The target is 3-hydroxyacyl-CoA dehydrogenase from Ascaris lumbricoides, possibly a single domain of it: MISAEDTPGFIVNRLLVPYIFEALRMAERGDASMKDIDTAMKLGAGYPMGPFELADYVGLDTTKFIQDGWHEAFPDEALFKPSELLNKLVAEGKYGRKTGQGFYEY

The starting binder is a nanobody: QVQLVESGGRLVQTGGSLRLSCAASGDTPGIVAMGWFRQAPGKEREFVAAILRKSGKTYYADSVAGRFTISRDNAKNTVALQMNSLKPEDTAIYYCAALVKSYGLSLYFYWGQGTQVTVSS

In silico complex, binder last:
Amino acid sequence: MISAEDTPGFIVNRLLVPYIFEALRMAERGDASMKDIDTAMKLGAGYPMGPFELADYVGLDTTKFIQDGWHEAFPDEALFKPSELLNKLVAEGKYGRKTGQGFYEY
Amino acid sequence: QVQLVESGGRLVQTGGSLRLSCAASGDTPGIVAMGWFRQAPGKEREFVAAILRKSGKTYYADSVAGRFTISRDNAKNTVALQMNSLKPEDTAIYYCAALVKSYGLSLYFYWGQGTQVTVSS
Repeated sequence: MISAEDTPGFIVNRLLVPYIFEALRMAERGDASMKDIDTAMKLGAGYPMGPFELADYVGLDTTKFIQDGWHEAFPDEALFKPSELLNKLVAEGKYGRKTGQGFYEY
Repeated sequence: QVQLVESGGRLVQTGGSLRLSCAASGDTPGIVAMGWFRQAPGKEREFVAAILRKSGKTYYADSVAGRFTISRDNAKNTVALQMNSLKPEDTAIYYCAALVKSYGLSLYFYWGQGTQVTVSS
């Protein structure tokens, strides 16, 4: 039996989903670039990946499904509203590492 | 709190079809979404398909789009995955997953035990 705790993209936790979503909000608002956000989290907080790197690793199709699930569960929470940045990439078929392109090129 | 039981995995030939089923039990009113992930030997678990409980919106990985169809029966808390035009690359353990509402604005993944699908040449 394999549980959510045994899969890195799903084990690390329910908290990493809001982390990715807040990073999306920051980039959409222009608070910082995606690269600067990832760098700040790696260097400033010691994360192995920043949030955009993590989303590319997990897959943007998976991330989109998760975002819509959170939004449907908590429709009044601004953090969980659909992301235009994510939606654009998914519509273009850019799903991260597995497709060679996501938030970054690989 | 939520238990998921998959069924239907077996050996099929390339080009064949297979239908997987997953039944949820326990604290099922909190289920927001159900879906399928798969894991081939030596690879990481990957997303296959999902369906949202309220809207019924469906999501498919690029590798299965047009070949697989997810469907649901909310009254029975089941989802099914119809897999057509199977390829050897579809060989994997298929895990049912449920995304369940939890305390504090959080959702939690629950996983089934998995069912083996093997697609022969």

With residues numbered sequentially along each chain, the site centres on a helical stretch of the target from Asp61 to Ala73, where Phe65, Ile66 and Trp70 offer nonpolar surface beside the charged Lys64, Asp68 and Glu72. The binder's CDR2 and framework lie along this stretch, while CDR3 reaches the target's Phe74 and Arg14. All structures and effects here are model-based predictions, and none has been tested experimentally. Each trial builds on the best design so far, the incumbent, and is judged against it.

In the first trial, asparagine in place of Leu105 and tryptophan in place of Leu107, both in CDR3, are predicted to diminish affinity. The leucines cover the target's Phe74 and nearby residues. Asn105 finds no steady partner, while Trp107 reaches the target's Leu16, Val17, Trp70 and Phe80 in a shifted pose. The new packing apparently does not repay what is lost.

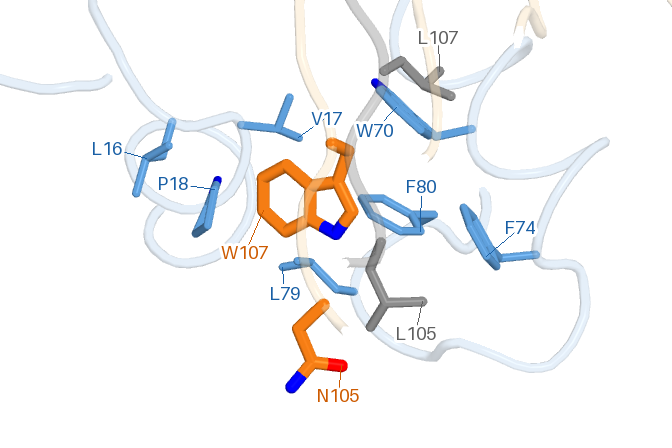
Asparagine in place of Leu105 and tryptophan in place of Leu107, with old side chains gray, new ones orange, and target residues including Trp70, Phe74 and Phe80 blue. Only one of the repeated predictions is pictured each time, with dashes for its possible hydrogen bonds; the text follows the consensus of the predictions, so the two can differ.

With tyrosine in place of Leu107 and methionine in place of Tyr108, the modelled association deteriorates sharply. The original CDR3 residues rest on the target's Trp70, Ala73, Phe74 and Arg14. The variant has no reliable placement, so there are no new contacts to interpret, and neither substitution can be singled out.

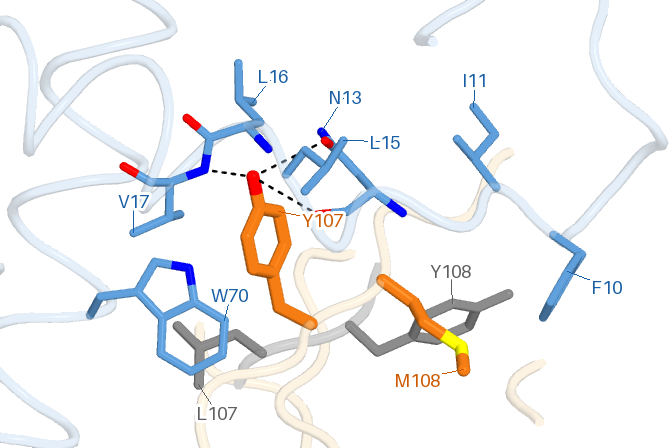
Tyrosine in place of Leu107 and methionine in place of Tyr108, with the target's Phe10, Asn13, Val17 and Trp70.

The variant with serine in place of Lys57 in CDR2 and arginine in place of Tyr103 in CDR3 is predicted to associate more readily than the incumbent. Lys57 forms a salt bridge with the target's Asp68 but sits near its Lys64, and serine gives up both attraction and repulsion. Arg103 lies against the target's Phe10, where the tyrosine has no steady contact. Either substitution could be responsible, and both are carried forward.

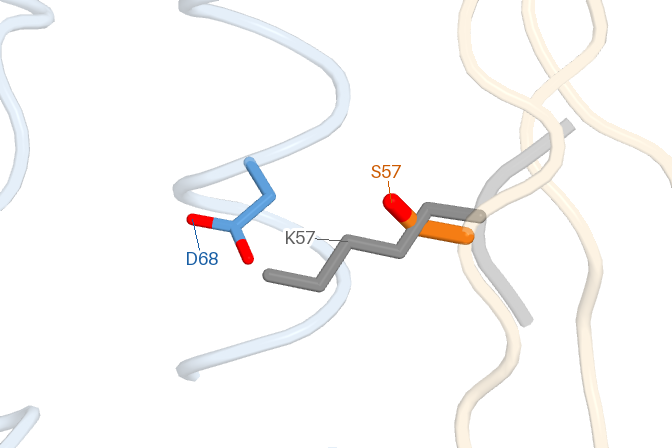
Serine in place of Lys57, with the target's Asp68.

Introduce alanine in place of Tyr108 and the computed binding declines. In the incumbent, this CDR3 ring spans the target's Ala4, Glu5 and Phe10, whereas alanine reaches only Glu5. A methyl group probably covers too little of this surface.

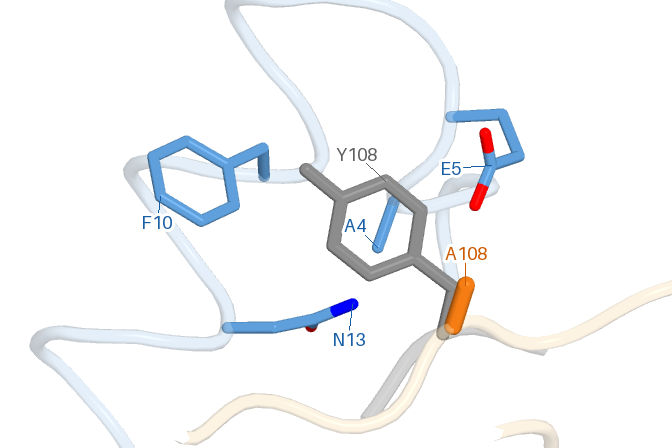
Alanine in place of Tyr108, with the target's Ala4, Glu5, Phe10 and Asn13.

With aspartate in place of Arg53 in CDR2 and serine in place of Leu105 in CDR3, the binder is expected to underperform the incumbent badly. Either residue at 53 only grazes the target's Glu72, though aspartate brings a like charge near it. Ser105 keeps the target's Phe74 but loses Glu77. Unfavorable charge and reduced packing may both contribute.

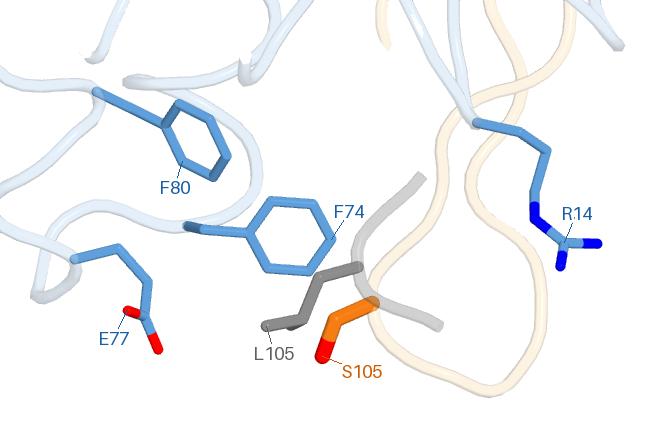
Serine in place of Leu105, with the target's Arg14, Phe74, Glu77 and Phe80.

Histidine in place of Leu52 is predicted to diminish affinity greatly. This CDR2 leucine nestles against the target's Phe65, Asp68 and Glu72, and without it the model cannot settle on a pose. A flat, polar ring may be a poor substitute for an aliphatic side chain here.

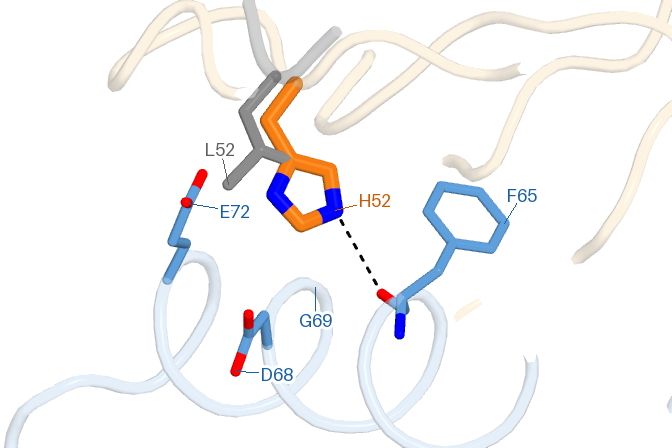
Histidine in place of Leu52, with the target's Phe65, Asp68, Gly69 and Glu72.

With glycine in place of Ala33 in CDR1, the modelled association improves. Alanine touches the target's Phe65, and glycine makes no lasting contact. Elsewhere, the binder's Phe47 gains the target's Asp61, and its Asp62 trades a salt bridge with the target's Lys98 for contact with Thr99. Removing the methyl group may let the binder seat differently, though the contacts do not settle the cause. Gly33 joins the incumbent.

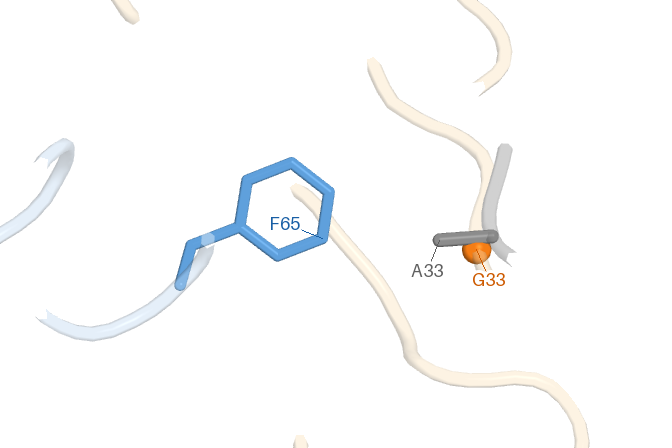
Glycine in place of Ala33, with the target's Phe65.

The variant with arginine in place of Tyr110 in CDR3 is predicted to associate more readily than the incumbent. Tyrosine merely brushes the target's Glu5, arginine has no steady partner, and the binder's Tyr108 loses its hold on the target's Asp6 and Phe10. These contacts do not explain the gain, although longer-range attraction to that acidic stretch is conceivable. Arg110 is kept.

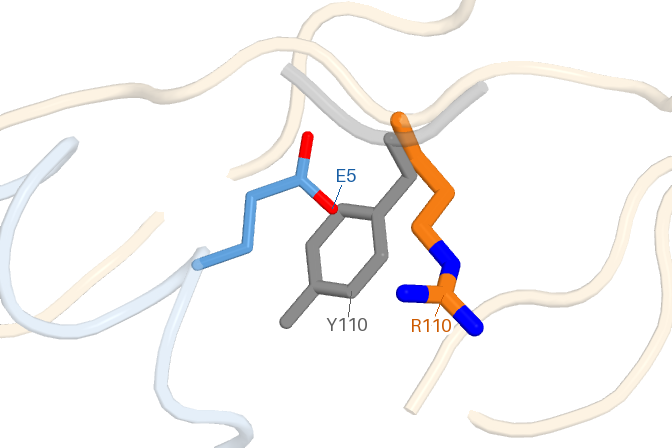
Arginine in place of Tyr110, with the target's Glu5.

Introduce aspartate in place of Leu107 and the predicted binding declines. Leucine sits among the target's Gly69, Trp70, Ala73 and Phe74, with a backbone hydrogen bond to Asn13. Aspartate leaves all of these for the target's Phe10 as the pose shifts. Burying a carboxylate in so nonpolar a patch is likely to be costly.

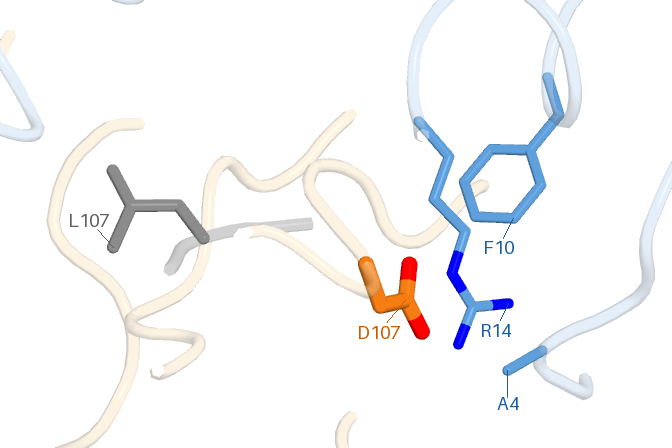
Aspartate in place of Leu107, with the target's Ala4, Phe10 and Arg14 and the old binder laid onto the new pose.

With phenylalanine in place of Leu99 in CDR3, the binder is expected to fall far short of the incumbent. The ring keeps leucine's contact with the target's Phe65 and adds Gly69 and Trp70. However, the binder's framework residues Glu44, Phe47 and Asp62 lose the target's Tyr57, Asp61 and Thr99, respectively. Extra bulk at the centre may lever the framework away.

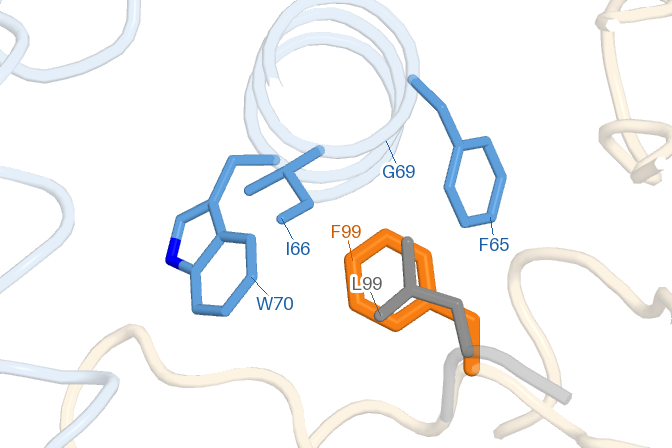
Phenylalanine in place of Leu99, with the target's Phe65, Ile66, Gly69 and Trp70.

Valine in place of Leu105 and glutamine in place of Leu107 are predicted to diminish affinity greatly. Val105 retains the target's Phe74 but loses Glu77 and the backbone hydrogen bond to Trp70. Gln107 touches only the target's Trp70, and its backbone bond to Asn13 is gone. Together, the shorter and the more polar side chain seem to loosen the seating of CDR3.

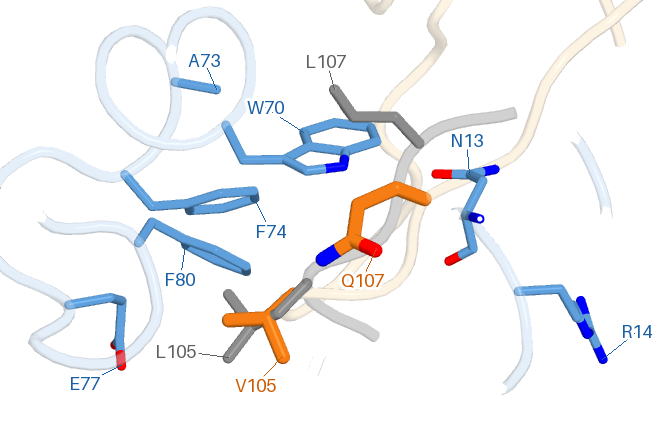
Valine in place of Leu105 and glutamine in place of Leu107, with the target's Asn13, Trp70, Ala73, Phe74 and Glu77.

With asparagine in place of Leu52, the modelled association deteriorates severely. Asparagine hydrogen-bonds to the target's Glu72 but gives up leucine's packing on Phe65, Asp68 and Glu72. The binder's Val32, Lys101 and Leu107 also come away from the target's Ala73. Taken with the histidine result, this suggests that position 52 needs nonpolar packing more than a hydrogen bond.

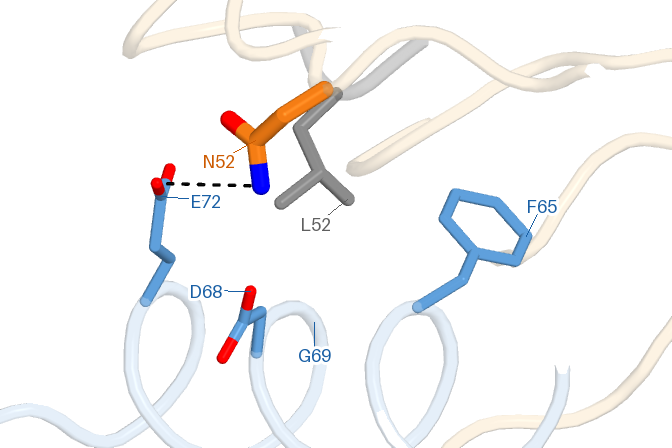
Asparagine in place of Leu52, with the target's Phe65, Asp68, Gly69 and Glu72.

The variant with aspartate in place of Tyr59 in CDR2 is predicted to associate less readily than the incumbent. Tyrosine lies across the target's Lys64, Phe65 and Asp68 and hydrogen-bonds to the last. Aspartate gains a salt bridge to that lysine but sacrifices the packing and sits near the like-charged Asp68. The adjacent opposite charges probably make this spot awkward for a charged residue.

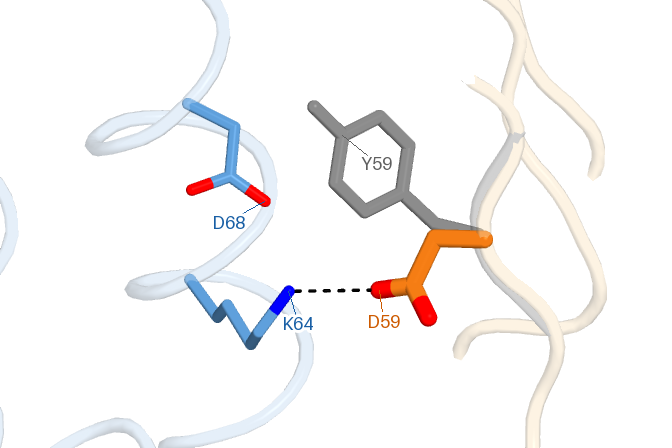
Aspartate in place of Tyr59, with the target's Lys64 and Asp68 and the old binder laid onto the new pose.

Introduce phenylalanine in place of Tyr59 and isoleucine in place of Leu107, and the computed binding declines steeply. Phe59 preserves the packing but lacks the hydroxyl that bonds to the target's Asp68. Ile107 loses the target's Gly69 and the backbone bond to Asn13, and the binder's Leu105 loses its bond to the target's Trp70. Either hydroxyl or side-chain branching could matter, and this trial cannot separate them.

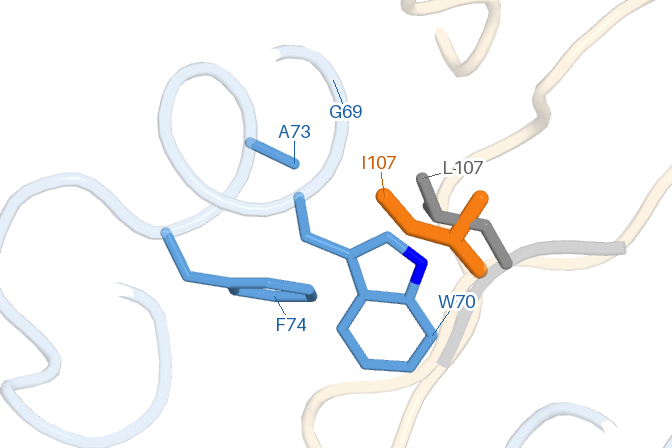
Isoleucine in place of Leu107, with the target's Gly69, Trp70, Ala73 and Phe74.

With leucine in place of Ser55 in CDR2 and lysine in place of Arg103 in CDR3, the binder is expected to underperform the incumbent. Leu55 rests on the target's Glu72 without serine's side-chain and backbone hydrogen bonds. Lys103 keeps the charge but leaves the target's Phe10, perhaps because it lacks arginine's flat guanidinium group. Either loss could account for the result.

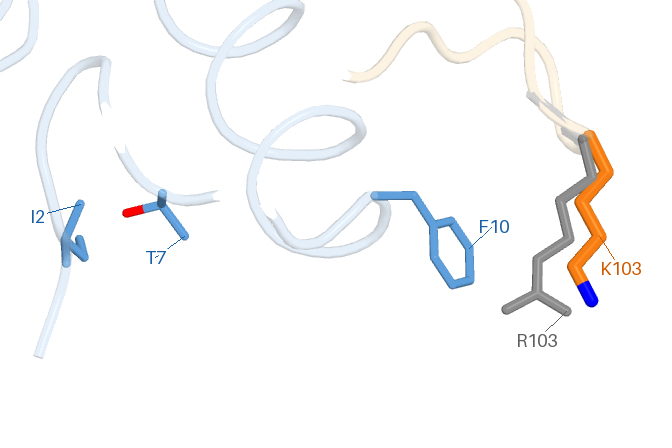
Lysine in place of Arg103, with the target's Ile2, Thr7 and Phe10.

Lysine in place of Ser57, which restores the starting residue, is predicted to diminish affinity. Where serine has no steady contact, lysine recovers both the salt bridge to the target's Asp68 and the proximity to its Lys64. This isolates a benefit of serine and suggests that the bridge does not offset the repulsion and the cost of immobilizing a long side chain.

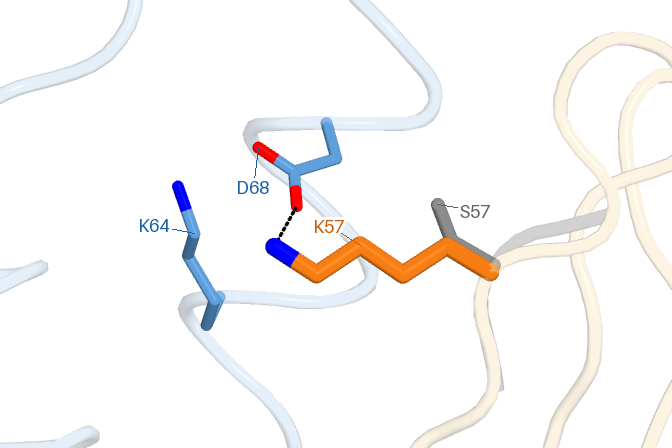
Lysine in place of Ser57, with the target's Lys64 and Asp68.

With histidine in place of Phe109 in CDR3, the modelled association deteriorates sharply. Phenylalanine presses on the target's Phe65 and Ile66, while histidine only skims its Ser3 and Asn13. The binder's Arg103 and Leu105 also lose contacts. The more polar ring seems unable to anchor the loop on this hydrophobic surface.

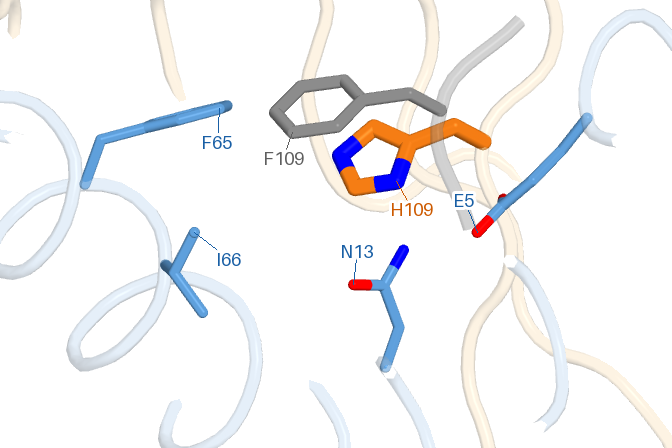
Histidine in place of Phe109, with the target's Glu5, Asn13, Phe65 and Ile66.

The best design overall carries Gly33, Ser57, Arg103 and Arg110, and is predicted to bind far better than the start, with a confidently modelled interface: QVQLVESGGRLVQTGGSLRLSCAASGDTPGIVGMGWFRQAPGKEREFVAAILRKSGSTYYADSVAGRFTISRDNAKNTVALQMNSLKPEDTAIYYCAALVKSRGLSLYFRWGQGTQVTVSS

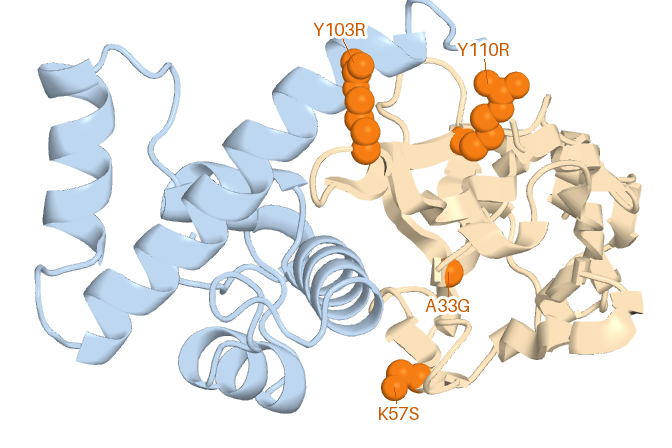
The whole final complex, with the target pale blue, the binder pale orange, and side chains that differ from the start as orange spheres.

The predictions favor a binder that covers the target's nonpolar surface with closely fitting side chains. Around the target's Phe65 and Ile66, that means leucines at binder positions 52 and 99, phenylalanine at 109 and glycine at 33. Over the target's Trp70 and Phe74, it means leucines at 105 and 107, with CDR3 backbone hydrogen bonds to the target's Asn13, Arg14 and Trp70. The evidence for Leu105 comes only from paired substitutions.

Along the charged edge, the predictions favor neutral binder residues: Tyr59 bonding to the target's Asp68, Ser55 bonding to its Glu72, and a small serine at 57. Arg103 against the target's Phe10, Tyr108 and Arg110 are worth retaining, though the first is never tested alone and the benefit of the last is unexplained. The models disfavor polar residues on the hydrophobic patches, added bulk at binder position 99, and salt bridges to the target's Lys64 or Asp68 that bring a like charge close to the other.